The target is an SseB protein N-terminal domain-containing protein from Pseudonocardiaceae.

Target sequence: MAYVPATVVAEDVAFELRRTAEGGLALPAYSTLDDLVRCCGPRQRWVSVRTEGVAECARACGADVVLWDVALPEEAFR

Starting nanobody, numbered sequentially along the chain: QVQLQESGGGLVQAGGSLRLSCAVSGSSGKVGIMGWYRQAPGKQREFVASITSGGSTYYRDSVKGRFTISRDNAKNTVYLQMNSLKPEDTAVYYCNAELSREEPVALNEEYWGQGTQVTVSS

Predicted complex (target, then binder):
């Protein structure tokens, strides 16, 4: 399983994308809940998906890349 | 029906100790994260500590070294050992549990206890 940051927008689940340094969009994904909480804080909402399905999630939401286990700055924690 | 049952609150003198417990019952999903938040009168609810099913722990800075969170995965129970208590720790303490859903494309489910009062007298 992979853990993907998500929220609700207009009653639908939406992945929380990030801007890359190159100006594109990244889908953050985490290998364990431990990594999710370490990287995004204890209040981060998520969706559990099969690891092999993460690339499809990225394509479906228009992300250019998947970023695995990348930390937010602590000031960006929810 | 998911229910969270807190216990262990009470009145204690500064420097004393208390141990809070919270049991999760009725869950149909895995309890991924359990934790404790607190709210003092007139203040916003604030994070205290959390623990993942994998055992990773996270603490608010002001409680590091004094509070210890632990869990018993077989009992779906989280504990907060509170040592060296200060009057500033006085608050209602709320248990929190976050469950992963087994169905795809679904947000984690968040559940809260009713709260247990902790009062630290000087």
């Amino acid at each position: 399983m992979a853990y993907v940051p998500a929220t609700v927008v207009a009653e639908d689940v939406a992945f929380e994308l990030r801007r890359t340094a190159e100006g594109g969009l990244a889908l953050p994904a985490y290998s364990t809940l431990d990594d999710l909480v370490r990287c995004c804080g204890p209040r981060q909402r998520w969706v559990s998906v099969r690891t092999e399905g993460v690339a499809e999630c990225a394509r479906a939401c228009g992300a250019d890349v998947v970023l695995w286990d990348v930390a937010l700055p602590e000031e960006a924690f929810r | 029906q998911v229910q969270l049952q807190e216990s262990g609150g009470g009145l204690v003198q500064a420097g004393g100790s208390l141990r809070l417990s919270c049991a999760v019952s009725g869950s149909s999903g895995k309890v991924g994260i359990m934790g404790w938040y607190r709210q003092a009168p007139g203040k916003q609810r604030e994070f205290v500590a959390s623990i993942t099913s994998g055992g990773s722990t996270y603490y608010r800075d002001s409680v590091k070294g004094r509070f210890t969170i632990s869990r018993d995965n077989a009992k779906n129970t989280v504990y907060l050992q509170m040592n060296s208590l200060k009057p500033e720790d006085t608050a209602v303490y709320y248990c929190n549990a976050e469950l992963s859903r087994e169905e795809p494309v679904a947000l984690n489910e968040e559940y809260w206890g009713q709260g247990t009062q902790v009062t630290v007298s000087s």

All structures here are computed rather than measured, so every effect on binding is a prediction.

## Candidate 1: positions 32, 50 and 55

The binder's Gly32 (CDR1) grazes target Leu33, while its Ser50 and Gly55 (CDR2) lie at the edge of target Val37 and Pro42, and of Asp34, respectively. What follows from Gly32 to Arg, Ser50 to Asp and Gly55 to Ser?

Prediction: The combination is computed to be highly unfavorable, and the starting design remains the current lead. No reliable binding pose emerges. New charges beside nonpolar target residues may be costly, but no single mutation can be blamed.

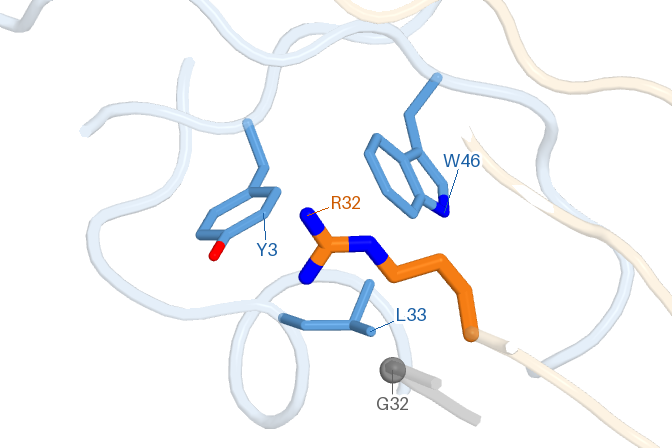
Gly32 to Arg near target Tyr3, Leu33 and Trp46, with the old side chain gray, the new one orange and target residues blue. Throughout, dashed lines are the polar contacts of just the one model drawn; some don't hold up in repeat predictions, and the text doesn't count them.

## Candidate 2: position 56

Binder Ser56 in CDR2 hydrogen-bonds to target Asp34. How does Ser56 to Leu fare?

Prediction: Predicted affinity rises, and this becomes the current lead. Leucine gives up the hydrogen bond but rests against Asp34, Val37 and Arg38 on the target's helix. Covering more of the helix probably outweighs the lost bond.

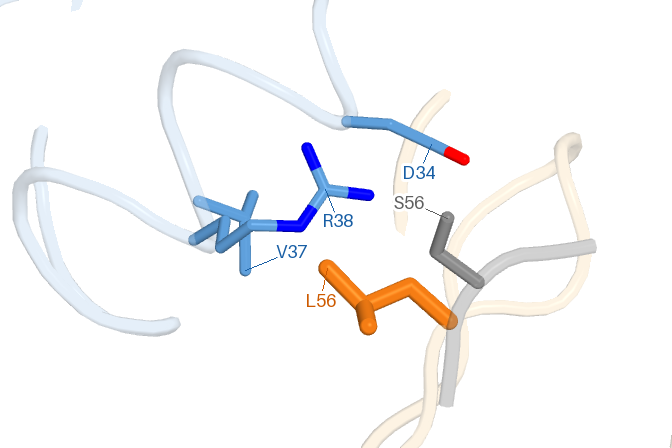
Ser56 to Leu beside target Asp34, Val37 and Arg38.

## Candidate 3: position 108

Binder Asn108 in CDR3 hydrogen-bonds to target Arg45 and Trp46, partly through the backbone. What does Asn108 to Trp do?

Prediction: It is far inferior by the score and is dropped. The complex cannot be modeled with confidence, perhaps because the bulky ring prevents the two backbones from meeting.

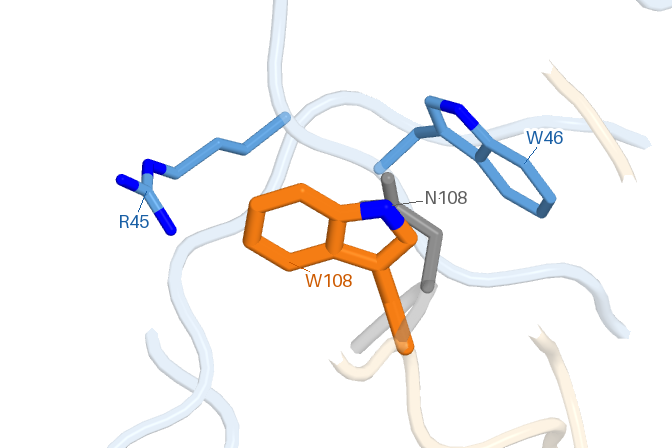
Asn108 to Trp beside target Arg45 and Trp46.

## Candidate 4: positions 54, 56 and 107

In the binder, Gly54 (CDR2) skims target Asp34, Leu56 lies along the target helix, and Leu107 (CDR3) nestles among target Ala6, Thr7, Val13 and Arg45. What about Gly54 to Val, Leu56 to Pro and Leu107 to Ile?

Prediction: Predicted affinity falls steeply, so none is kept. The pose becomes uncertain. Proline and the two β-branched residues all restrict the backbone and could distort the loops.

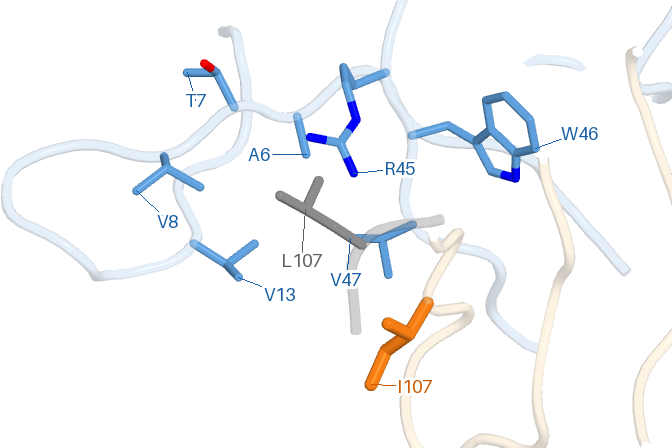
Leu107 to Ile, laid onto the earlier design's pose, among target Ala6, Thr7, Val8, Val13 and Arg45 through Val47.

## Candidate 5: position 54

Binder Gly54 makes only glancing contact with target Asp34. What is the effect of Gly54 to Asp?

Prediction: The mutation is predicted to be harmful and is discarded. It puts a negative charge close to Asp34, and repulsion likely outweighs a salt bridge gained between binder Glu110 and target Arg45.

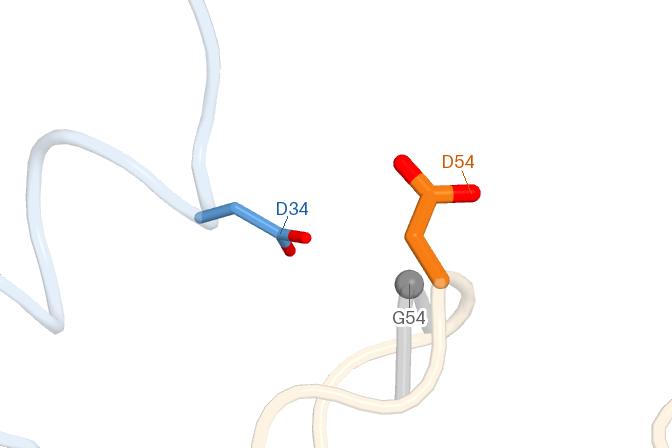
Gly54 to Asp near target Asp34.

## Candidate 6: positions 54 and 101

Binder Gly54 borders target Asp34, and binder Arg101 in CDR3 brushes target Ser48. How do Gly54 to Ala and Arg101 to Pro compare with the current lead?

Prediction: The pair is about equal by the score and is not adopted. Alanine still only skims Asp34, and proline makes no lasting target contact. A small, uncharged residue seems tolerable at 54.

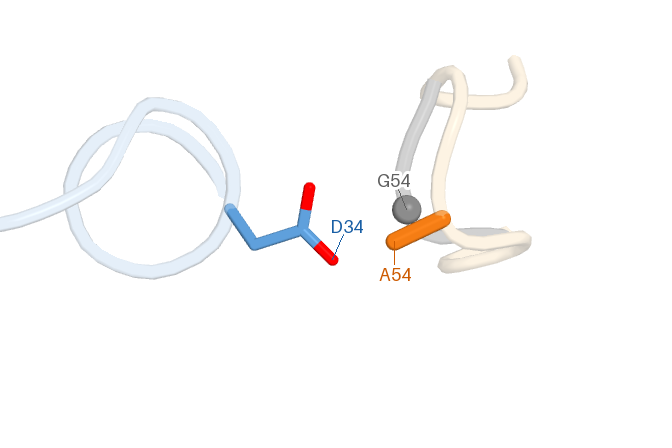
Gly54 to Ala near target Asp34.

## Candidate 7: position 32

Binder Gly32 has just a faint contact with target Leu33. What comes of Gly32 to Asp?

Prediction: This is computed to be favorable and becomes the current lead. Aspartate settles against target Leu33 and Trp46, although binder Ile33 loses target Val37. The gain may come from filling space that glycine leaves empty. Binder Glu110 bridges to target Arg45 again, but that also happens in candidates that bring no benefit.

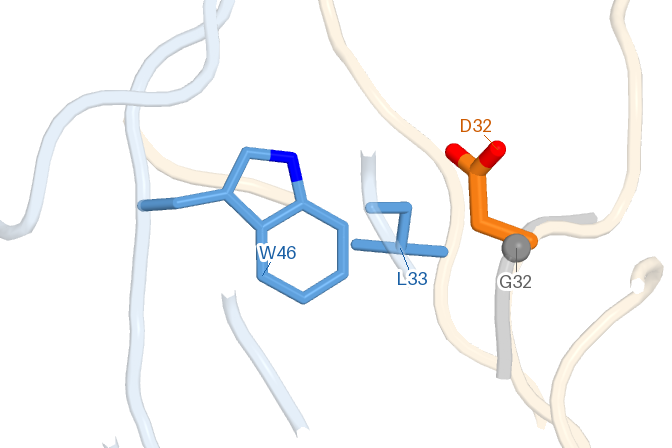
Gly32 to Asp beside target Leu33 and Trp46.

## Candidate 8: position 100

In the current lead, CDR3 Ser100 hydrogen-bonds to target Trp46 and Ser48. Does Ser100 to Thr change anything?

Prediction: It is predicted to be harmless but no help, so serine stays. Threonine keeps only the bond to Trp46, while binder Val105 shifts from target Val47 and Val49 to Phe15. These changes apparently balance out.

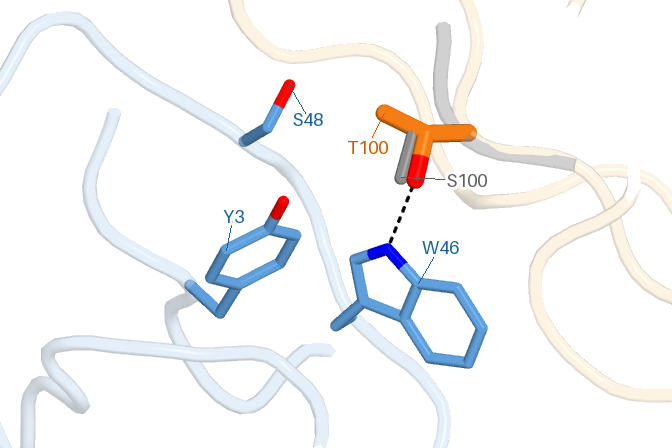
Ser100 to Thr near target Tyr3, Trp46 and Ser48.

## Candidate 9: positions 102 and 105

In the binder's CDR3, Glu102 hardly reaches target Met1, and Val105 leans on target Val47 and Val49. What happens with Glu102 to Leu and Val105 to Ile?

Prediction: Predicted affinity holds about level, and neither is retained. Leucine meets target Met1 and Val49, and isoleucine keeps valine's partners. Extra nonpolar contact here seems to add little.

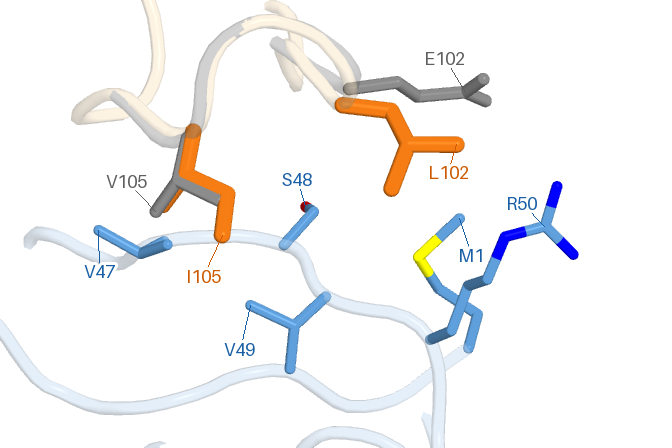
Val105 to Ile and Glu102 to Leu near target Met1 and Val47 through Arg50.

## Candidate 10: positions 58, 98 and 108

Binder Tyr58 (CDR2) touches target Val37 and Pro42, Glu98 (CDR3) grazes target Pro42 and Trp46, and Asn108 bonds to target Arg45 and Trp46. What results from Tyr58 to Asp, Glu98 to Leu and Asn108 to Ser?

Prediction: The trio is superior by the score and becomes the current lead. Asp58 has no steady target contact, but Leu98 lies against target Arg43, Arg45 and Trp46, and Ser108 preserves the backbone hydrogen bonds. Binder Ile33 also picks up target Val37 and Pro42. Leucine plausibly suits the tryptophan ring and the arginines' hydrocarbon stems, though its contribution is not isolated.

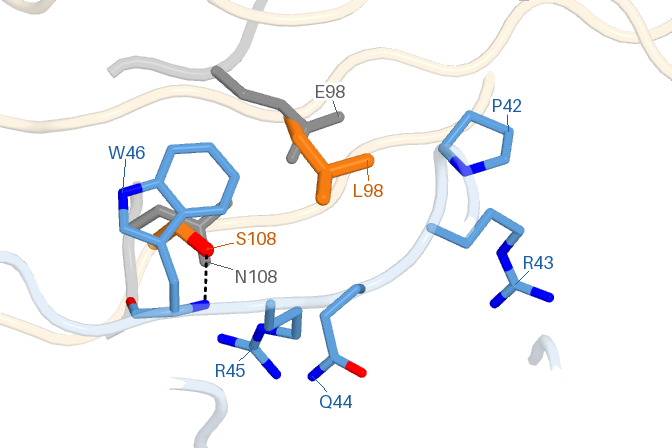
Asn108 to Ser and Glu98 to Leu beside target Pro42 through Trp46.

## Candidate 11: position 110

Binder Glu110 in CDR3 now forms a salt bridge with target Arg43. How does Glu110 to Asp, one carbon shorter, perform?

Prediction: Predicted affinity falls, and glutamate stays. Aspartate keeps the bridge and also touches target Arg45, so the contacts do not explain the loss.

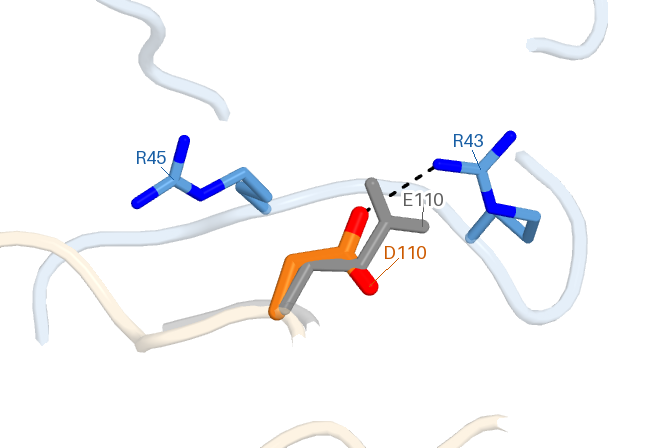
Glu110 to Asp near target Arg43 and Arg45.

## Candidate 12: positions 107 and 108

Binder Leu107 contacts target Ala6, Thr7, Val13, Arg45, Trp46 and Val47, while binder Ser108 pairs its backbone with that of Trp46. What do Leu107 to Ile and Ser108 to Gln bring?

Prediction: Together they are predicted to be very harmful and are set aside. Isoleucine reaches only target Val8 and Val13, and glutamine loses the backbone-to-backbone bond. This stretch of CDR3 probably needs a close fit, which either mutation could spoil.

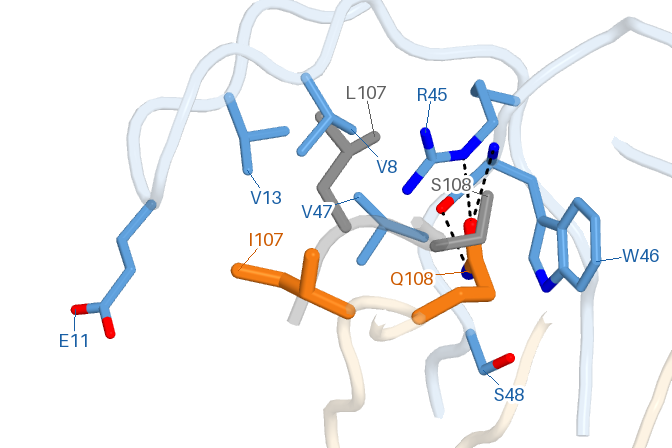
Leu107 to Ile and Ser108 to Gln among target Val8, Glu11, Val13 and Arg45 through Ser48.

## Candidate 13: positions 52, 53 and 98

In the binder's CDR2, Thr52 hydrogen-bonds to target Asp34 and touches Val37, and Ser53 skims target Leu33. Binder Leu98 covers target Arg43, Arg45 and Trp46. What about Thr52 to Leu, Ser53 to Arg and Leu98 to Pro?

Prediction: The set is computed to be strongly unfavorable, leaving the current lead in place. No dependable pose is found. Losing the threonine hydroxyl or putting proline at the base of CDR3 could each be responsible.

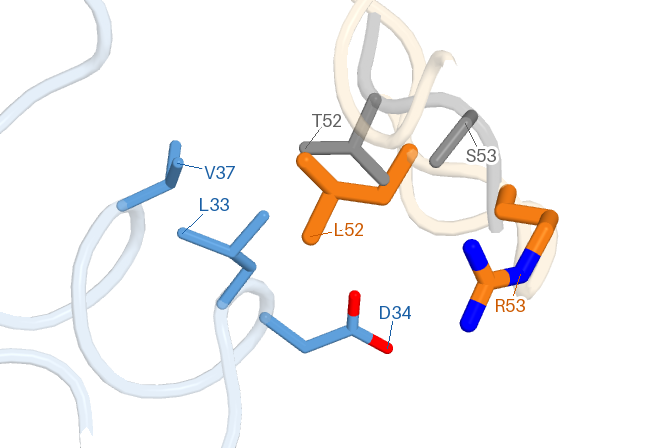
Thr52 to Leu and Ser53 to Arg near target Leu33, Asp34 and Val37.

## Candidate 14: position 33

Binder Ile33 in CDR1 sits among target Leu33, Val37, Pro42 and Trp46. Where does Ile33 to Tyr lead?

Prediction: Predicted affinity falls sharply, so isoleucine remains. Tyrosine hydrogen-bonds to the Pro42 backbone and touches that residue, but loses the other partners. This nonpolar patch appears to suit a compact aliphatic side chain better than a long ring with a polar tip.

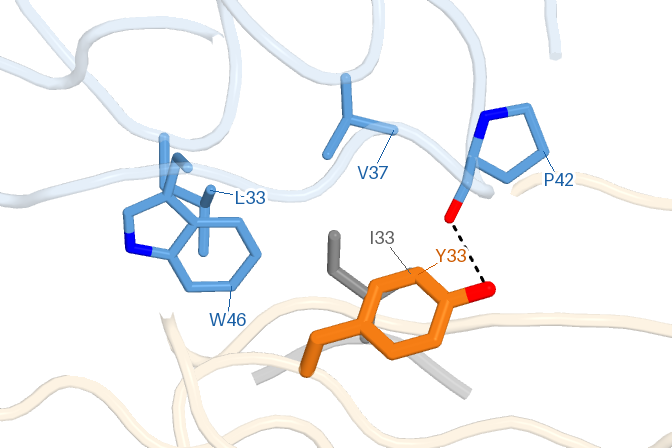
Ile33 to Tyr among target Leu33, Val37, Pro42 and Trp46.

## Candidate 15: positions 98 and 108

Binder Leu98 and Ser108 both contact target Arg45 and Trp46, and Leu98 also meets Arg43. How do Leu98 to Glu and Ser108 to Glu fare?

Prediction: The pair is much inferior by the score and is rejected. Despite the nearby target arginines, no trustworthy pose forms. Earlier leads accommodate Glu98, which casts suspicion on Glu108 or on the two charges together.

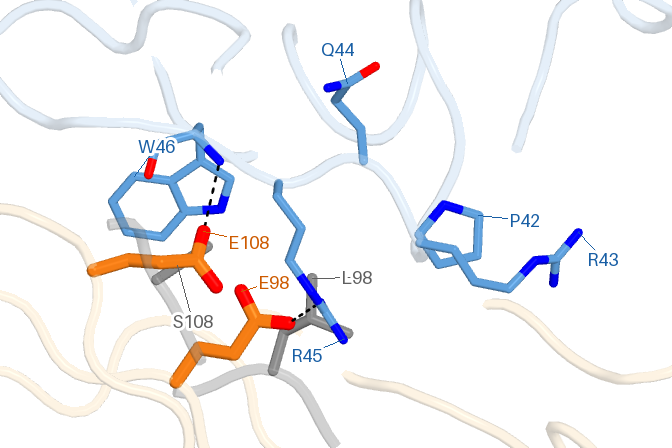
Ser108 to Glu and Leu98 to Glu near target Pro42 through Trp46.

## Candidate 16: positions 28 and 102

Neither Ser28 (CDR1) nor Glu102 (CDR3) of the current lead touches the target consistently. What follows from Ser28 to Ile and Glu102 to Asp?

Prediction: The pair is predicted to be helpful and becomes the current lead. Neither new residue has a steady target contact, so the interface offers no explanation.

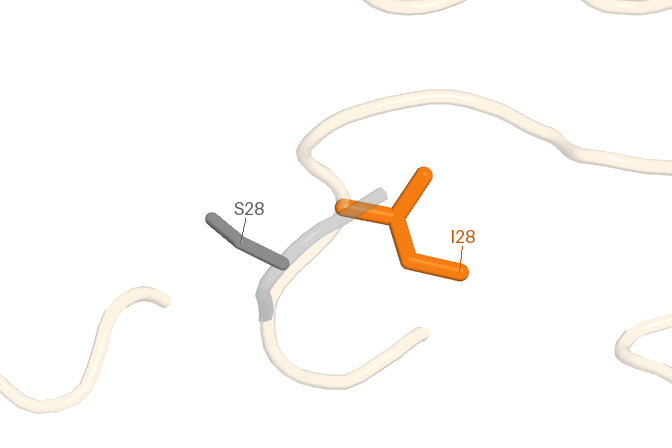
Ser28 to Ile, with no target residue close enough to be drawn.

## Candidate 17: positions 32, 56 and 108

Binder Asp32 rests on target Leu33 and Trp46, Leu56 on target Asp34 and Arg38, and Ser108 bonds to target Arg45 and Trp46. What is the effect of Asp32 to Tyr, Leu56 to Ser and Ser108 to Asn?

Prediction: Predicted affinity falls a long way, and none is carried forward. The binder cannot be placed reliably. Ser56 and Asn108 both occur in the starting design, so crowding by Tyr32 is a plausible but untested cause.

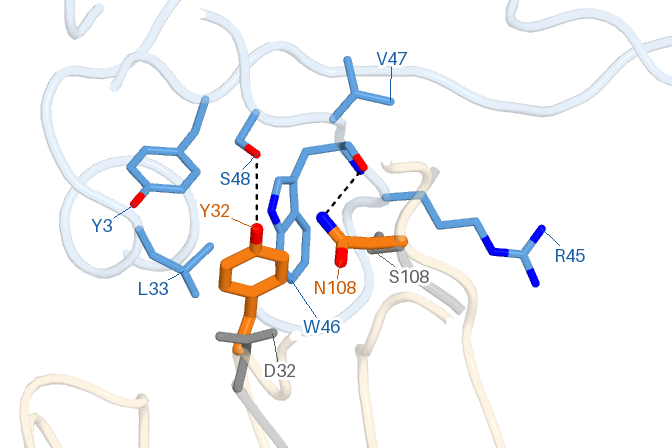
Ser108 to Asn and Asp32 to Tyr near target Tyr3, Leu33 and Arg45 through Ser48.

## Candidate 18: position 108

Binder Ser108 ties CDR3 to target Arg45 and Trp46 through hydrogen bonds. What does Ser108 to Phe do?

Prediction: It is computed to be very unfavorable, and serine stays. Phenylalanine touches both target residues but loses the hydrogen bonds to them, while binder Ile33 slips off target Val37 and Pro42. As with tryptophan, bulk probably disrupts the backbone pairing.

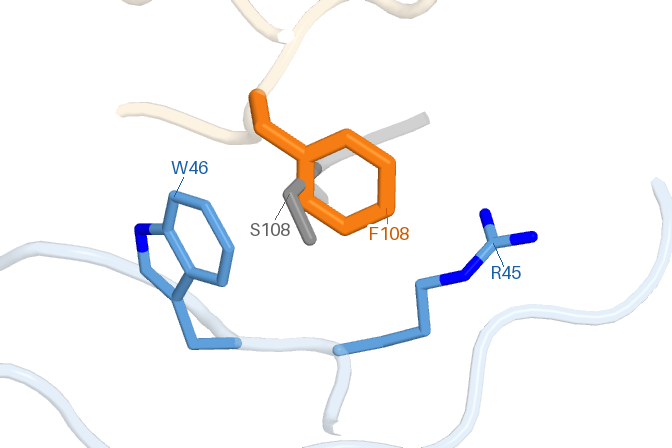
Ser108 to Phe beside target Arg45 and Trp46.

## What this target wants

The best design is candidate 16, far superior to the start by the score and with a confidently modeled interface. It carries Ser28 to Ile, Gly32 to Asp, Ser56 to Leu, Tyr58 to Asp, Glu98 to Leu, Glu102 to Asp and Asn108 to Ser.

Final sequence: QVQLQESGGGLVQAGGSLRLSCAVSGSIGKVDIMGWYRQAPGKQREFVASITSGGLTDYRDSVKGRFTISRDNAKNTVYLQMNSLKPEDTAVYYCNALLSRDEPVALSEEYWGQGTQVTVSS

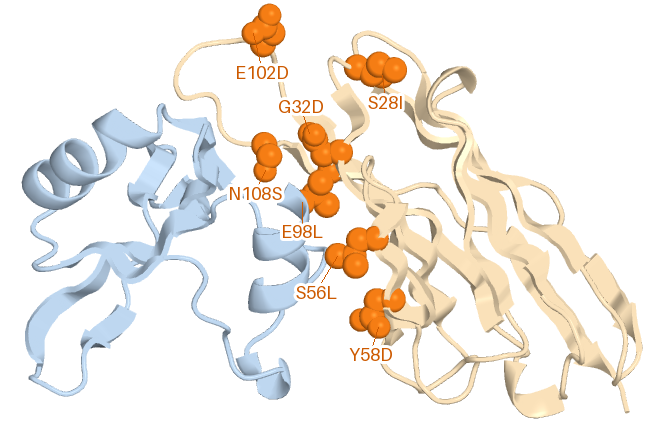
The final complex, with the target pale blue, the binder pale orange and side chains that differ from the start as orange spheres.

The predictions favor a binder that surrounds target Trp46. That means a small polar residue at binder position 108 to allow backbone pairing, leucine at 107 reaching the target's strands, and leucine at 98. In CDR1, they favor isoleucine at 33 on the nonpolar patch, with aspartate over glycine at 32.

Along the target helix, the modeled binder uses Thr52 to hydrogen-bond to Asp34 and Leu56 for surface contact. Its framework Phe47 meets target Pro42, while framework Tyr37 and Trp112 contact target Arg43. That arginine forms a salt bridge with binder position 110, where glutamate is favored over aspartate.

The predictions argue against aromatic rings at binder position 108, tyrosine at 33 and a negative charge at 54. Substitutions at 32, 52, 98 and 107 that fare poorly only in combinations call for caution, though their individual costs are unknown.